Scientist: The target is a PqqD family protein from Eubacteriales, possibly just one domain of it: MKIKDGFIYRQVAGQHVVIPVGENIADFNGIVNLNETAAFMWLKLQEGSSQEQLVAALQNEFDVDAQQALQDVAAFVQDLRELKAIADE

The starting design is an antibody Fv: VH: QVKLQQSGAEFVKAGASVKLSCKTSGYSTLQYYIHWVKQSPGQGLEWIGEIALDGRTINYNQKFKGKATLTVDKSSSTAYMHLNSLTSEDSAVYYCTSRSFGSESWGQGTTVTVSS VL: DIELTQSPLSLPVSLGDQASISCTSSQSLLLIEDINLLHWYLQKPGQSPKLLIYTASYRESGVPDRFSGSGSGTDFTLKISRVEAADLGIYFCSQGLQIPLTFGGGTKLEIK

Co-folded model of the target and the binder:
Amino acid sequence: MKIKDGFIYRQVAGQHVVIPVGENIADFNGIVNLNETAAFMWLKLQEGSSQEQLVAALQNEFDVDAQQALQDVAAFVQDLRELKAIADE
Amino acid sequence: QVKLQQSGAEFVKAGASVKLSCKTSGYSTLQYYIHWVKQSPGQGLEWIGEIALDGRTINYNQKFKGKATLTVDKSSSTAYMHLNSLTSEDSAVYYCTSRSFGSESWGQGTTVTVSS
Amino acid sequence: DIELTQSPLSLPVSLGDQASISCTSSQSLLLIEDINLLHWYLQKPGQSPKLLIYTASYRESGVPDRFSGSGSGTDFTLKISRVEAADLGIYFCSQGLQIPLTFGGGTKLEIK
Repeated sequence: MKIKDGFIYRQVAGQHVVIPVGENIADFNGIVNLNETAAFMWLKLQEGSSQEQLVAALQNEFDVDAQQALQDVAAFVQDLRELKAIADE
Repeated sequence: QVKLQQSGAEFVKAGASVKLSCKTSGYSTLQYYIHWVKQSPGQGLEWIGEIALDGRTINYNQKFKGKATLTVDKSSSTAYMHLNSLTSEDSAVYYCTSRSFGSESWGQGTTVTVSS
Repeated sequence: DIELTQSPLSLPVSLGDQASISCTSSQSLLLIEDINLLHWYLQKPGQSPKLLIYTASYRESGVPDRFSGSGSGTDFTLKISRVEAADLGIYFCSQGLQIPLTFGGGTKLEIK
């Protein structure tokens, strides 16, 4: 799983901001401020990751248990798929 | 789709405190900040501050530090704003708002009326 | 703090007219490349503000294409090609580049 091309990530005003550009504007529909865990997952998915790798990475970086990490990753990936932000590899 | 439901109107005396609520609903995990905005009579808009729904990050407009305190109850997905030491200048409509992937949502507003 | 100055404060129109609203920032709102963190809102009477345009020129979902935004750096414009009754209300620009986030003073679009 990997984030499609055409998104800009920046830290702005102390926040993690994702901005769609080009063709992704129509599907993604706006700027989003991500919290720390969502921003971490976004950056991992920009490099490419499986769900299992993303769960392990989230637990290594944050104080979350395995069940919470599984739920957070699954929900985040599902939301990104509905917004057509993910390209499968 | 995210919805923001705010608590009802408040009619209070000067010097009192109020606690306003903003309940979030929806299945998206991409909604990560609740902003609070004051709309004064004459329709000016002022950003009060923001809080992440996971409680990890809070940012205030310096003008409202000491007046407003933002908190969140993570289990109910509800954000709160406590306003202390109320004066007639605090009489306004207070909005919560959030931006997520797909759209920006605003609560319906809570009117606070402070009597002297 | 970044100040946003809107002009005009009141804009009387007839239905079907073109309308143009200006927002000028005290500092550049350019984040990177051609992305400016300037947003436009409409507040209809008795309602919450509603986002119309984000990043200067992009329409929020469900916003009619008669609304268009332009500008960069410090100077921004919102245009309505054919004003309809549903477009009446107060328009605000806002910036998301710097804390505290700030709003323009508003422009009231009203019937002549």

Where does it sit?

Colleague: Numbering runs sequentially along each chain, and residues without VH or VL are the target's. VH meets a hydrophobic patch around Phe28, Val32, Phe76 and Leu83, plus the Asn33 to Asn35 loop. VL covers Ile8, Val12, Ile19 and Ile31. All structures and binding effects here are computed, not measured.

Scientist: Taking the start as parent, does VH Glu50→Asn send binding up, down or flat?

Colleague: Up, in the prediction, so this becomes the parent. The glutamate in CDR-H2 hydrogen-bonds to Gln15, while asparagine hardly reaches it. Shedding a charge that is costly to bury may outweigh the lost bond.

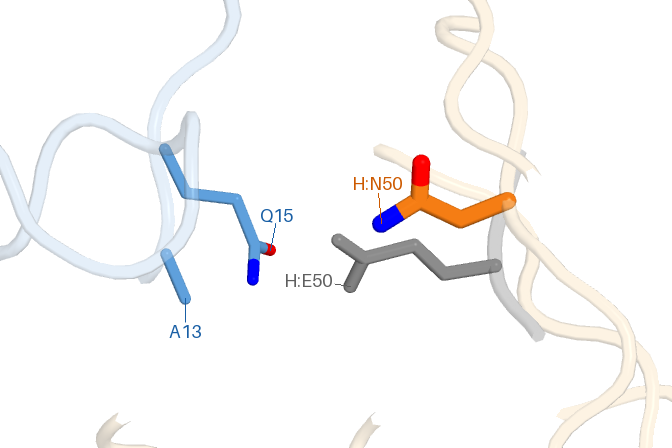
VH Glu50→Asn near Ala13 and Gln15, with the old side chain gray, the new one orange and target residues blue. The close-ups each come from a single predicted structure, whose polar contacts are dashed; only those that persist from model to model count as bonds in the text.

Scientist: VH Leu30→Pro/VH Asn59→Thr/VL Leu97→Ile: good idea or bad?

Colleague: Bad idea; predicted binding drops. Proline keeps the leucine's backbone hydrogen bond to Asn35, threonine loses a faint touch on Gly14, and isoleucine still skims Val12 and Ala13. Proline might constrain CDR-H1, but the contacts identify no culprit.

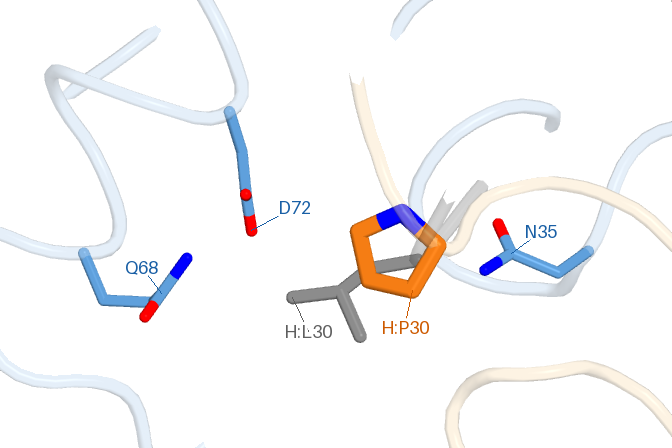
VH Leu30→Pro with the target's Asn35, Gln68 and Asp72.

Scientist: How would you describe the impact of VH Gln31→Trp/VH Asn50→Ser/VL Ser61→Tyr?

Colleague: Negligible, the prediction says. Tryptophan extends the glutamine's packing to Met41, Asp72 and Ala75 and hydrogen-bonds to Asp79. Serine only grazes Gln15, and tyrosine's backbone bonds to Asn29. But VH Phe101 leaves Phe76 and Asp79, so gains and losses may cancel.

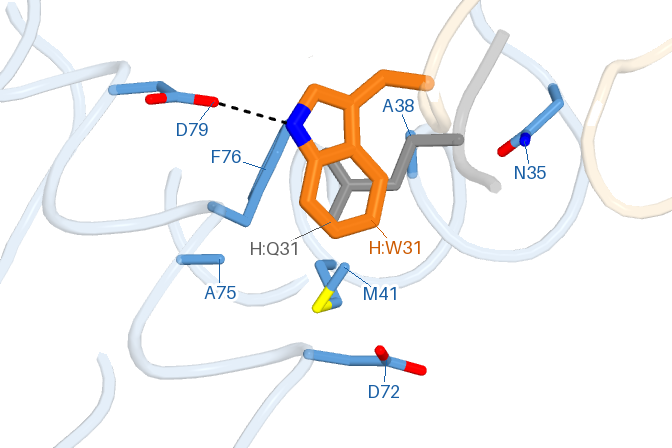
VH Gln31→Trp among target residues including Asn35, Met41, Phe76 and Asp79.

Scientist: Estimate whether VL Tyr58→Phe improves, impairs or maintains binding.

Colleague: It is predicted to maintain it, and the parent stays. Either ring in CDR-L2 rests on Ile25, suggesting the hydroxyl adds little.

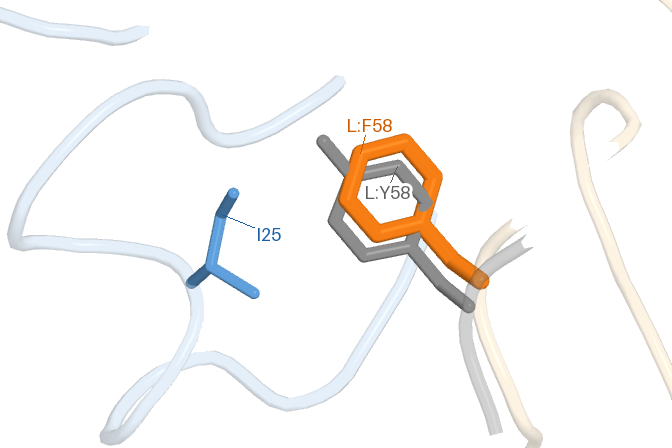
VL Tyr58→Phe beside the target's Ile25.

Scientist: Is binding worse or better with VH Ser100→Glu/VL Ile32→Arg/VL Leu37→Arg?

Colleague: Far worse as modelled, with no reliable placement of the antibody. In the parent, the serine brushes Val32, the isoleucine lies against Ile8 and the leucine against Val12. Charges probably suit these greasy surfaces poorly, though no single mutation can be blamed.

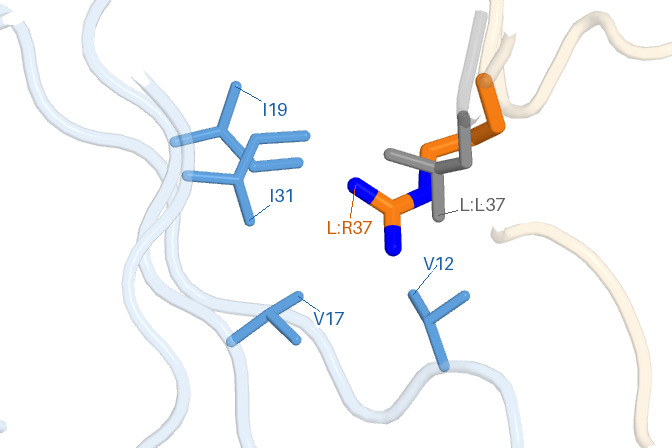
VL Leu37→Arg with the target's Val12, Val17, Ile19 and Ile31.

Scientist: Up, down or flat for VL Tyr58→Asn?

Colleague: Up, by the computation, making this the parent. Asparagine largely gives up the ring's contact with Ile25, while VH Asn59 gains a hydrogen bond to the Gly14 backbone. That bond also appears with phenylalanine, without benefit, so the contacts leave the gain unexplained.

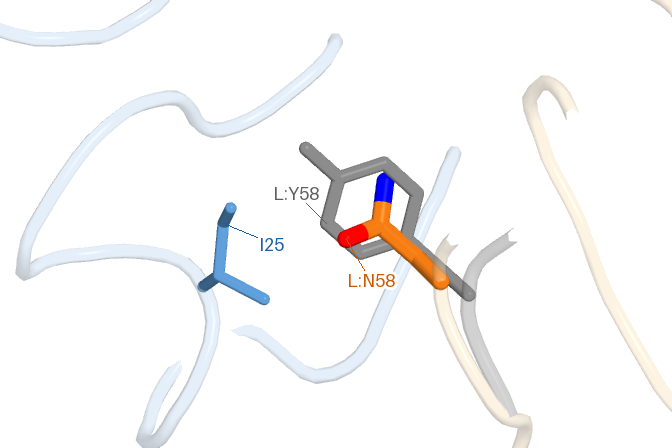
VL Tyr58→Asn beside the target's Ile25.

Scientist: Is VH Gly102→Asn a good idea or a bad one?

Colleague: Bad; expected affinity falls. This CDR-H3 glycine lies lightly against Phe28 and Asn29. Asparagine reaches Leu83, but VH Leu30 loses Asp72 and VH Asn59 loses its Gly14 bond. The loop may need glycine's small size or flexibility.

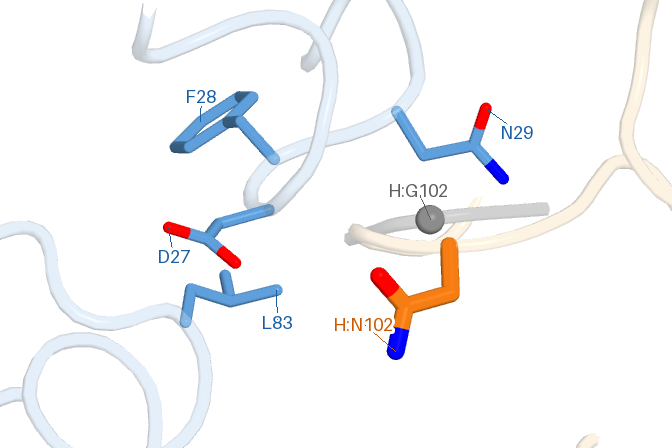
VH Gly102→Asn with the target's Asp27, Phe28, Asn29 and Leu83.

Scientist: What impact does VL Thr55→Phe have?

Colleague: Negative, in the model. Threonine sits against Ile31, and the ring adds Ile19, Pro20 and Gly30. However, VL Leu31 comes off Arg10, VL Ile35 off Ile8 and VH Phe101 off Phe76. The bulk seems to displace useful packing elsewhere.

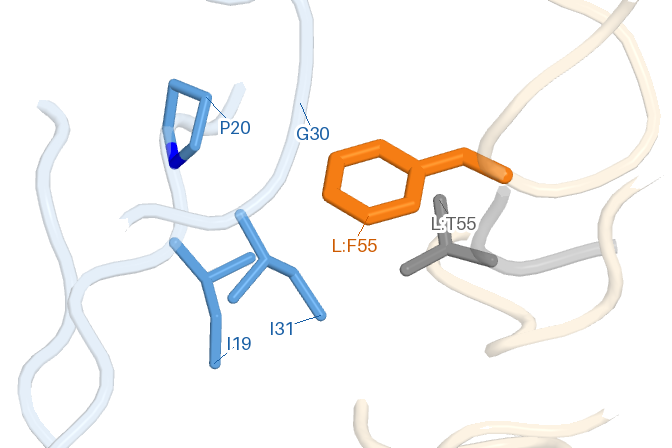
VL Thr55→Phe with the target's Ile19, Pro20, Gly30 and Ile31.

Scientist: Would VH Gln31→Ile improve, impair or maintain binding?

Colleague: Maintain it, the prediction suggests. In this parent the glutamine only grazes Asn35, and isoleucine makes no lasting contact, so there is apparently little to lose.

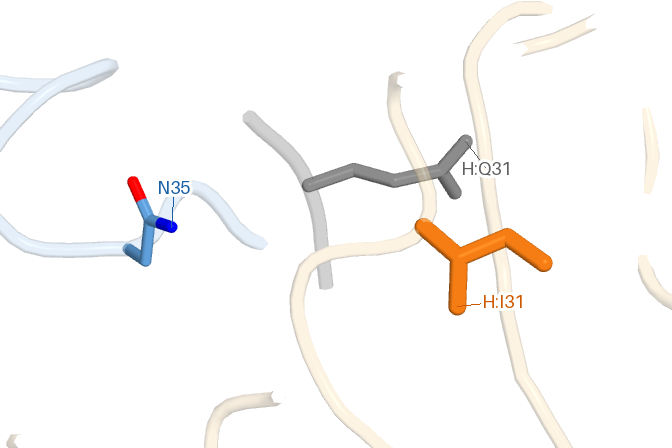
VH Gln31→Ile near the target's Asn35.

Scientist: Worse or better with VH Thr29→Val/VH Phe101→Ser/VL Gln98→Glu?

Colleague: Better, as computed, and all three carry forward. Phenylalanine fills the hydrophobic patch, whereas serine touches only Leu83. VH Leu30 moves onto Phe28, Val32 and Asp79, and valine packs against Asp79 and Leu83, where threonine merely brushed Asn35. VL Glu98, like the glutamine, skims Ala13. CDR-H1 appears to take over the patch from CDR-H3, though this design cannot apportion the credit.

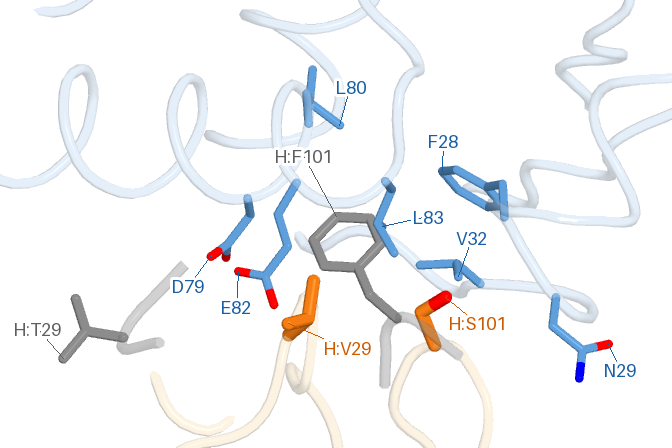
VH Phe101→Ser and VH Thr29→Val among target residues including Phe28, Val32, Asp79 and Leu83.

Scientist: Does VL Ile32→Glu/VL Glu60→Tyr/VL Leu101→Phe move binding up, down or leave it flat?

Colleague: Down, in the prediction. Glutamate stays on Ile8 and adds a salt bridge to Arg10, tyrosine reaches Asn29, and phenylalanine presses more firmly on Ala13. Yet VH Val29 loses Leu83, and VH Leu30 loses Phe28 and Val32. The new contacts probably cannot repay that.

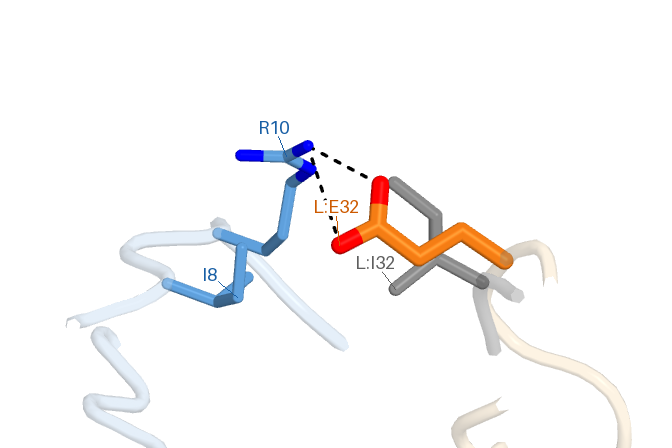
VL Ile32→Glu with the target's Ile8 and Arg10.

Scientist: VH Asn50→His/VH Arg56→Ile/VH Arg99→Ile: good idea or bad?

Colleague: Bad idea; modelled binding drops sharply. Histidine packs on Gly14 and Gln15, VH Ile56 trades Thr37 for Glu36 and Phe62, and VH Ile99 lacks the arginine's hydrogen bond to the Ile31 backbone. CDR-H1 also loses Phe28, Leu80 and Leu83, plausibly the main cost, whichever mutation causes it.

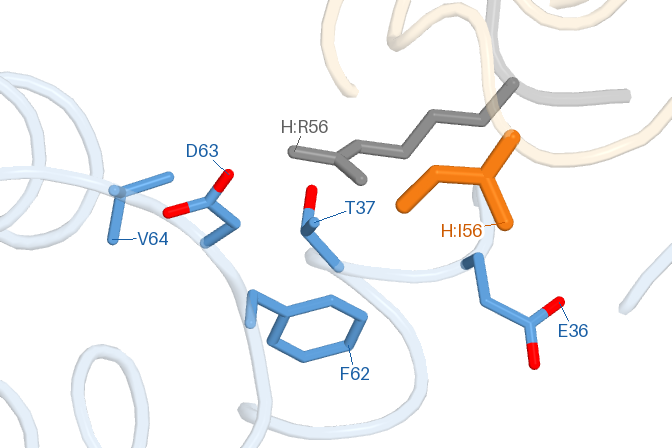
VH Arg56→Ile with the target's Glu36, Thr37, Phe62, Asp63 and Val64.

Scientist: How would you describe the effect of VL Gly96→Ser?

Colleague: Negligible, by the computation. Both residues in CDR-L3 have only glancing contact with Val12 and Ala13, so a small side chain seems tolerated but unhelpful.

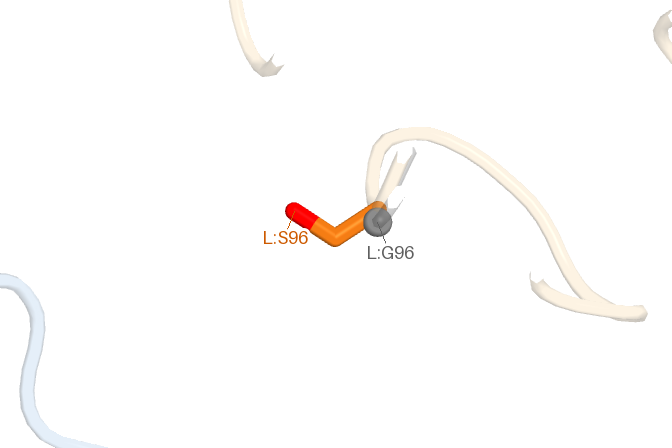
VL Gly96→Ser, with no target residue close enough to be drawn.

Scientist: Estimate whether VH Arg99→Met improves, impairs or maintains binding.

Colleague: It is expected to maintain it. Methionine just brushes Asn33 and drops the bond to the Ile31 backbone, but VH Ser101 bonds there instead. That replacement may be why the arginine is dispensable.

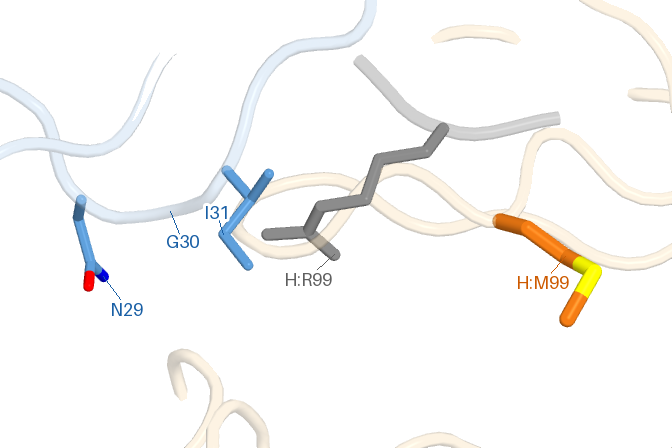
VH Arg99→Met with the target's Asn29, Gly30 and Ile31.

Scientist: Is binding worse or better with VL Thr55→Asn?

Colleague: Much worse, the model predicts. Asparagine still meets Ile31, but VH Val29 leaves Asp79 and Leu83, and VH Leu30 leaves Phe28. Since phenylalanine also fares worse here, threonine's compact, partly nonpolar shape may be what seats the Fv against Ile31.

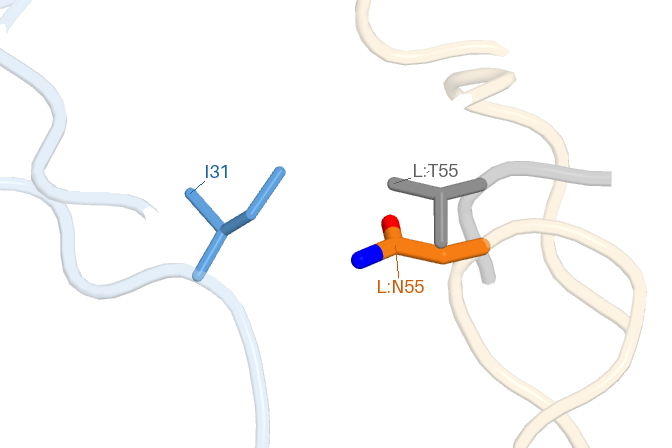
VL Thr55→Asn beside the target's Ile31.

Scientist: Up, down or flat with VH Ser101→Asp?

Colleague: Down, as computed. Aspartate gives up serine's contact with Leu83 and finds no other, while VL Tyr54 loses its hydrogen bond to Asn29. A charge is probably unwelcome beside this hydrophobic patch.

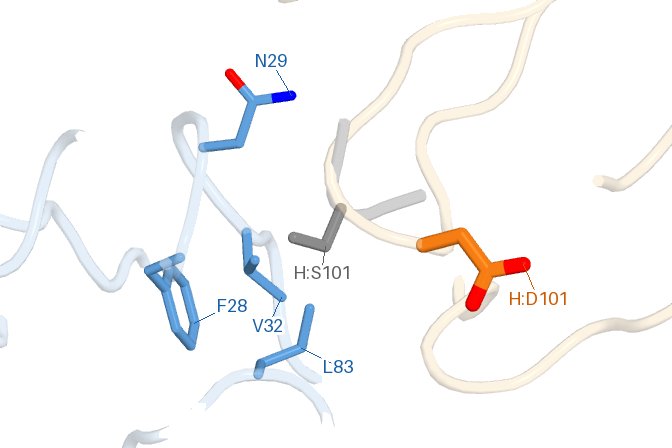
VH Ser101→Asp with the target's Phe28, Asn29, Val32 and Leu83.

Scientist: Good idea or bad, VH Arg56→Lys?

Colleague: Neither, really; predicted binding holds steady. Lysine lets go of Thr37, and VH Thr57 loses its bond to Glu36. These contacts at the edge seem to count for little.

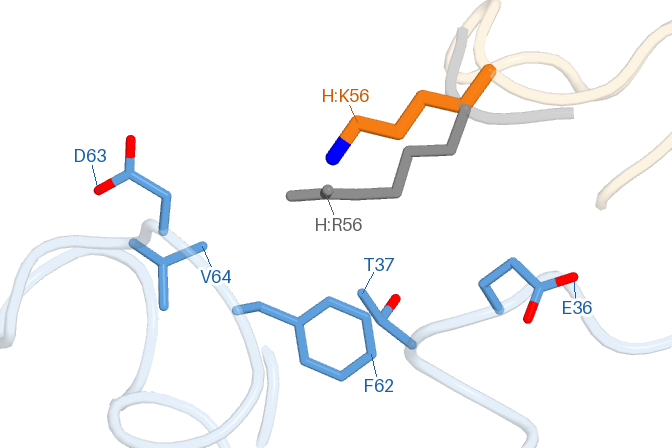
VH Arg56→Lys with the target's Glu36, Thr37, Phe62, Asp63 and Val64.

Scientist: And the impact of VH Ser101→Phe?

Colleague: Strongly negative, in the prediction. Where serine touches only Leu83, the ring refills the patch, including Phe28, Val32 and Phe76. VH Val29 loses Asp79 and Leu83, and VH Leu30 loses Phe28. This lone reversal shows that serine matters in this parent, probably because it leaves room for CDR-H1.

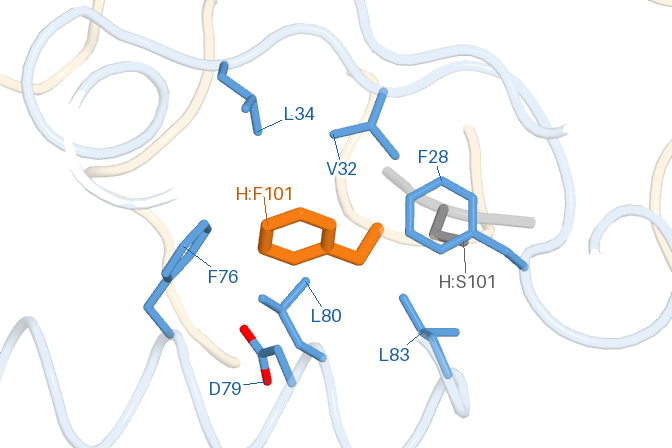
VH Ser101→Phe among target residues including Phe28, Val32, Phe76 and Leu83.

Scientist: Which design comes out best overall?

Colleague: The one carrying VH Thr29→Val/VH Glu50→Asn/VH Phe101→Ser/VL Tyr58→Asn/VL Gln98→Glu. It is predicted to bind far better than the start, with a confidently modelled interface.

Its sequence is: VH: QVKLQQSGAEFVKAGASVKLSCKTSGYSVLQYYIHWVKQSPGQGLEWIGNIALDGRTINYNQKFKGKATLTVDKSSSTAYMHLNSLTSEDSAVYYCTSRSSGSESWGQGTTVTVSS VL: DIELTQSPLSLPVSLGDQASISCTSSQSLLLIEDINLLHWYLQKPGQSPKLLIYTASNRESGVPDRFSGSGSGTDFTLKISRVEAADLGIYFCSQGLEIPLTFGGGTKLEIK

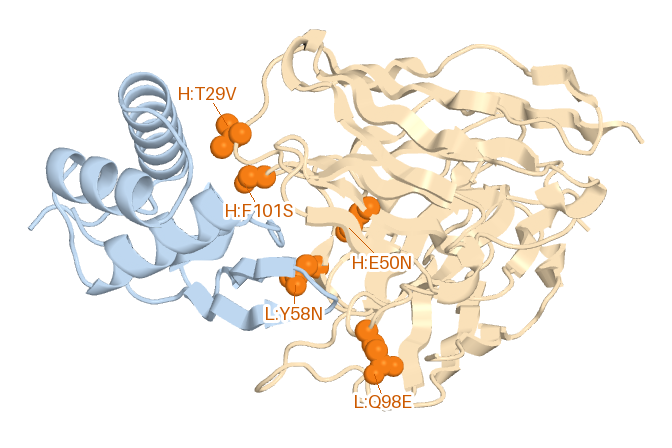
The whole final complex, with the target pale blue, the binder pale orange and side chains that differ from the start as orange spheres.

Scientist: So what does this target want from a binder?

Colleague: The predictions favor aliphatic side chains at VH Val29 and VH Leu30, covering Phe28, Val32, Phe76, Leu80 and Leu83, beside a small, neutral VH Ser101 and VH Gly102. They favor compact VL Thr55 against Ile31, and asparagine at VH 50 and VL 58. The best model also keeps VH Tyr32 and VH Tyr33 along Leu34 and Asn35, and hydrophobic CDR-L1 residues on Ile8, Val12 and Ile19. VH 31, VH 56, VH 99 and VL 96 tolerate some change.

The predictions argue against bulk or negative charge at VH 101, a ring or an amide at VL 55 and, less certainly, charges on the hydrophobic face of CDR-L1. Extra contacts do not appear to pay when they pull CDR-H1 off the hydrophobic patch.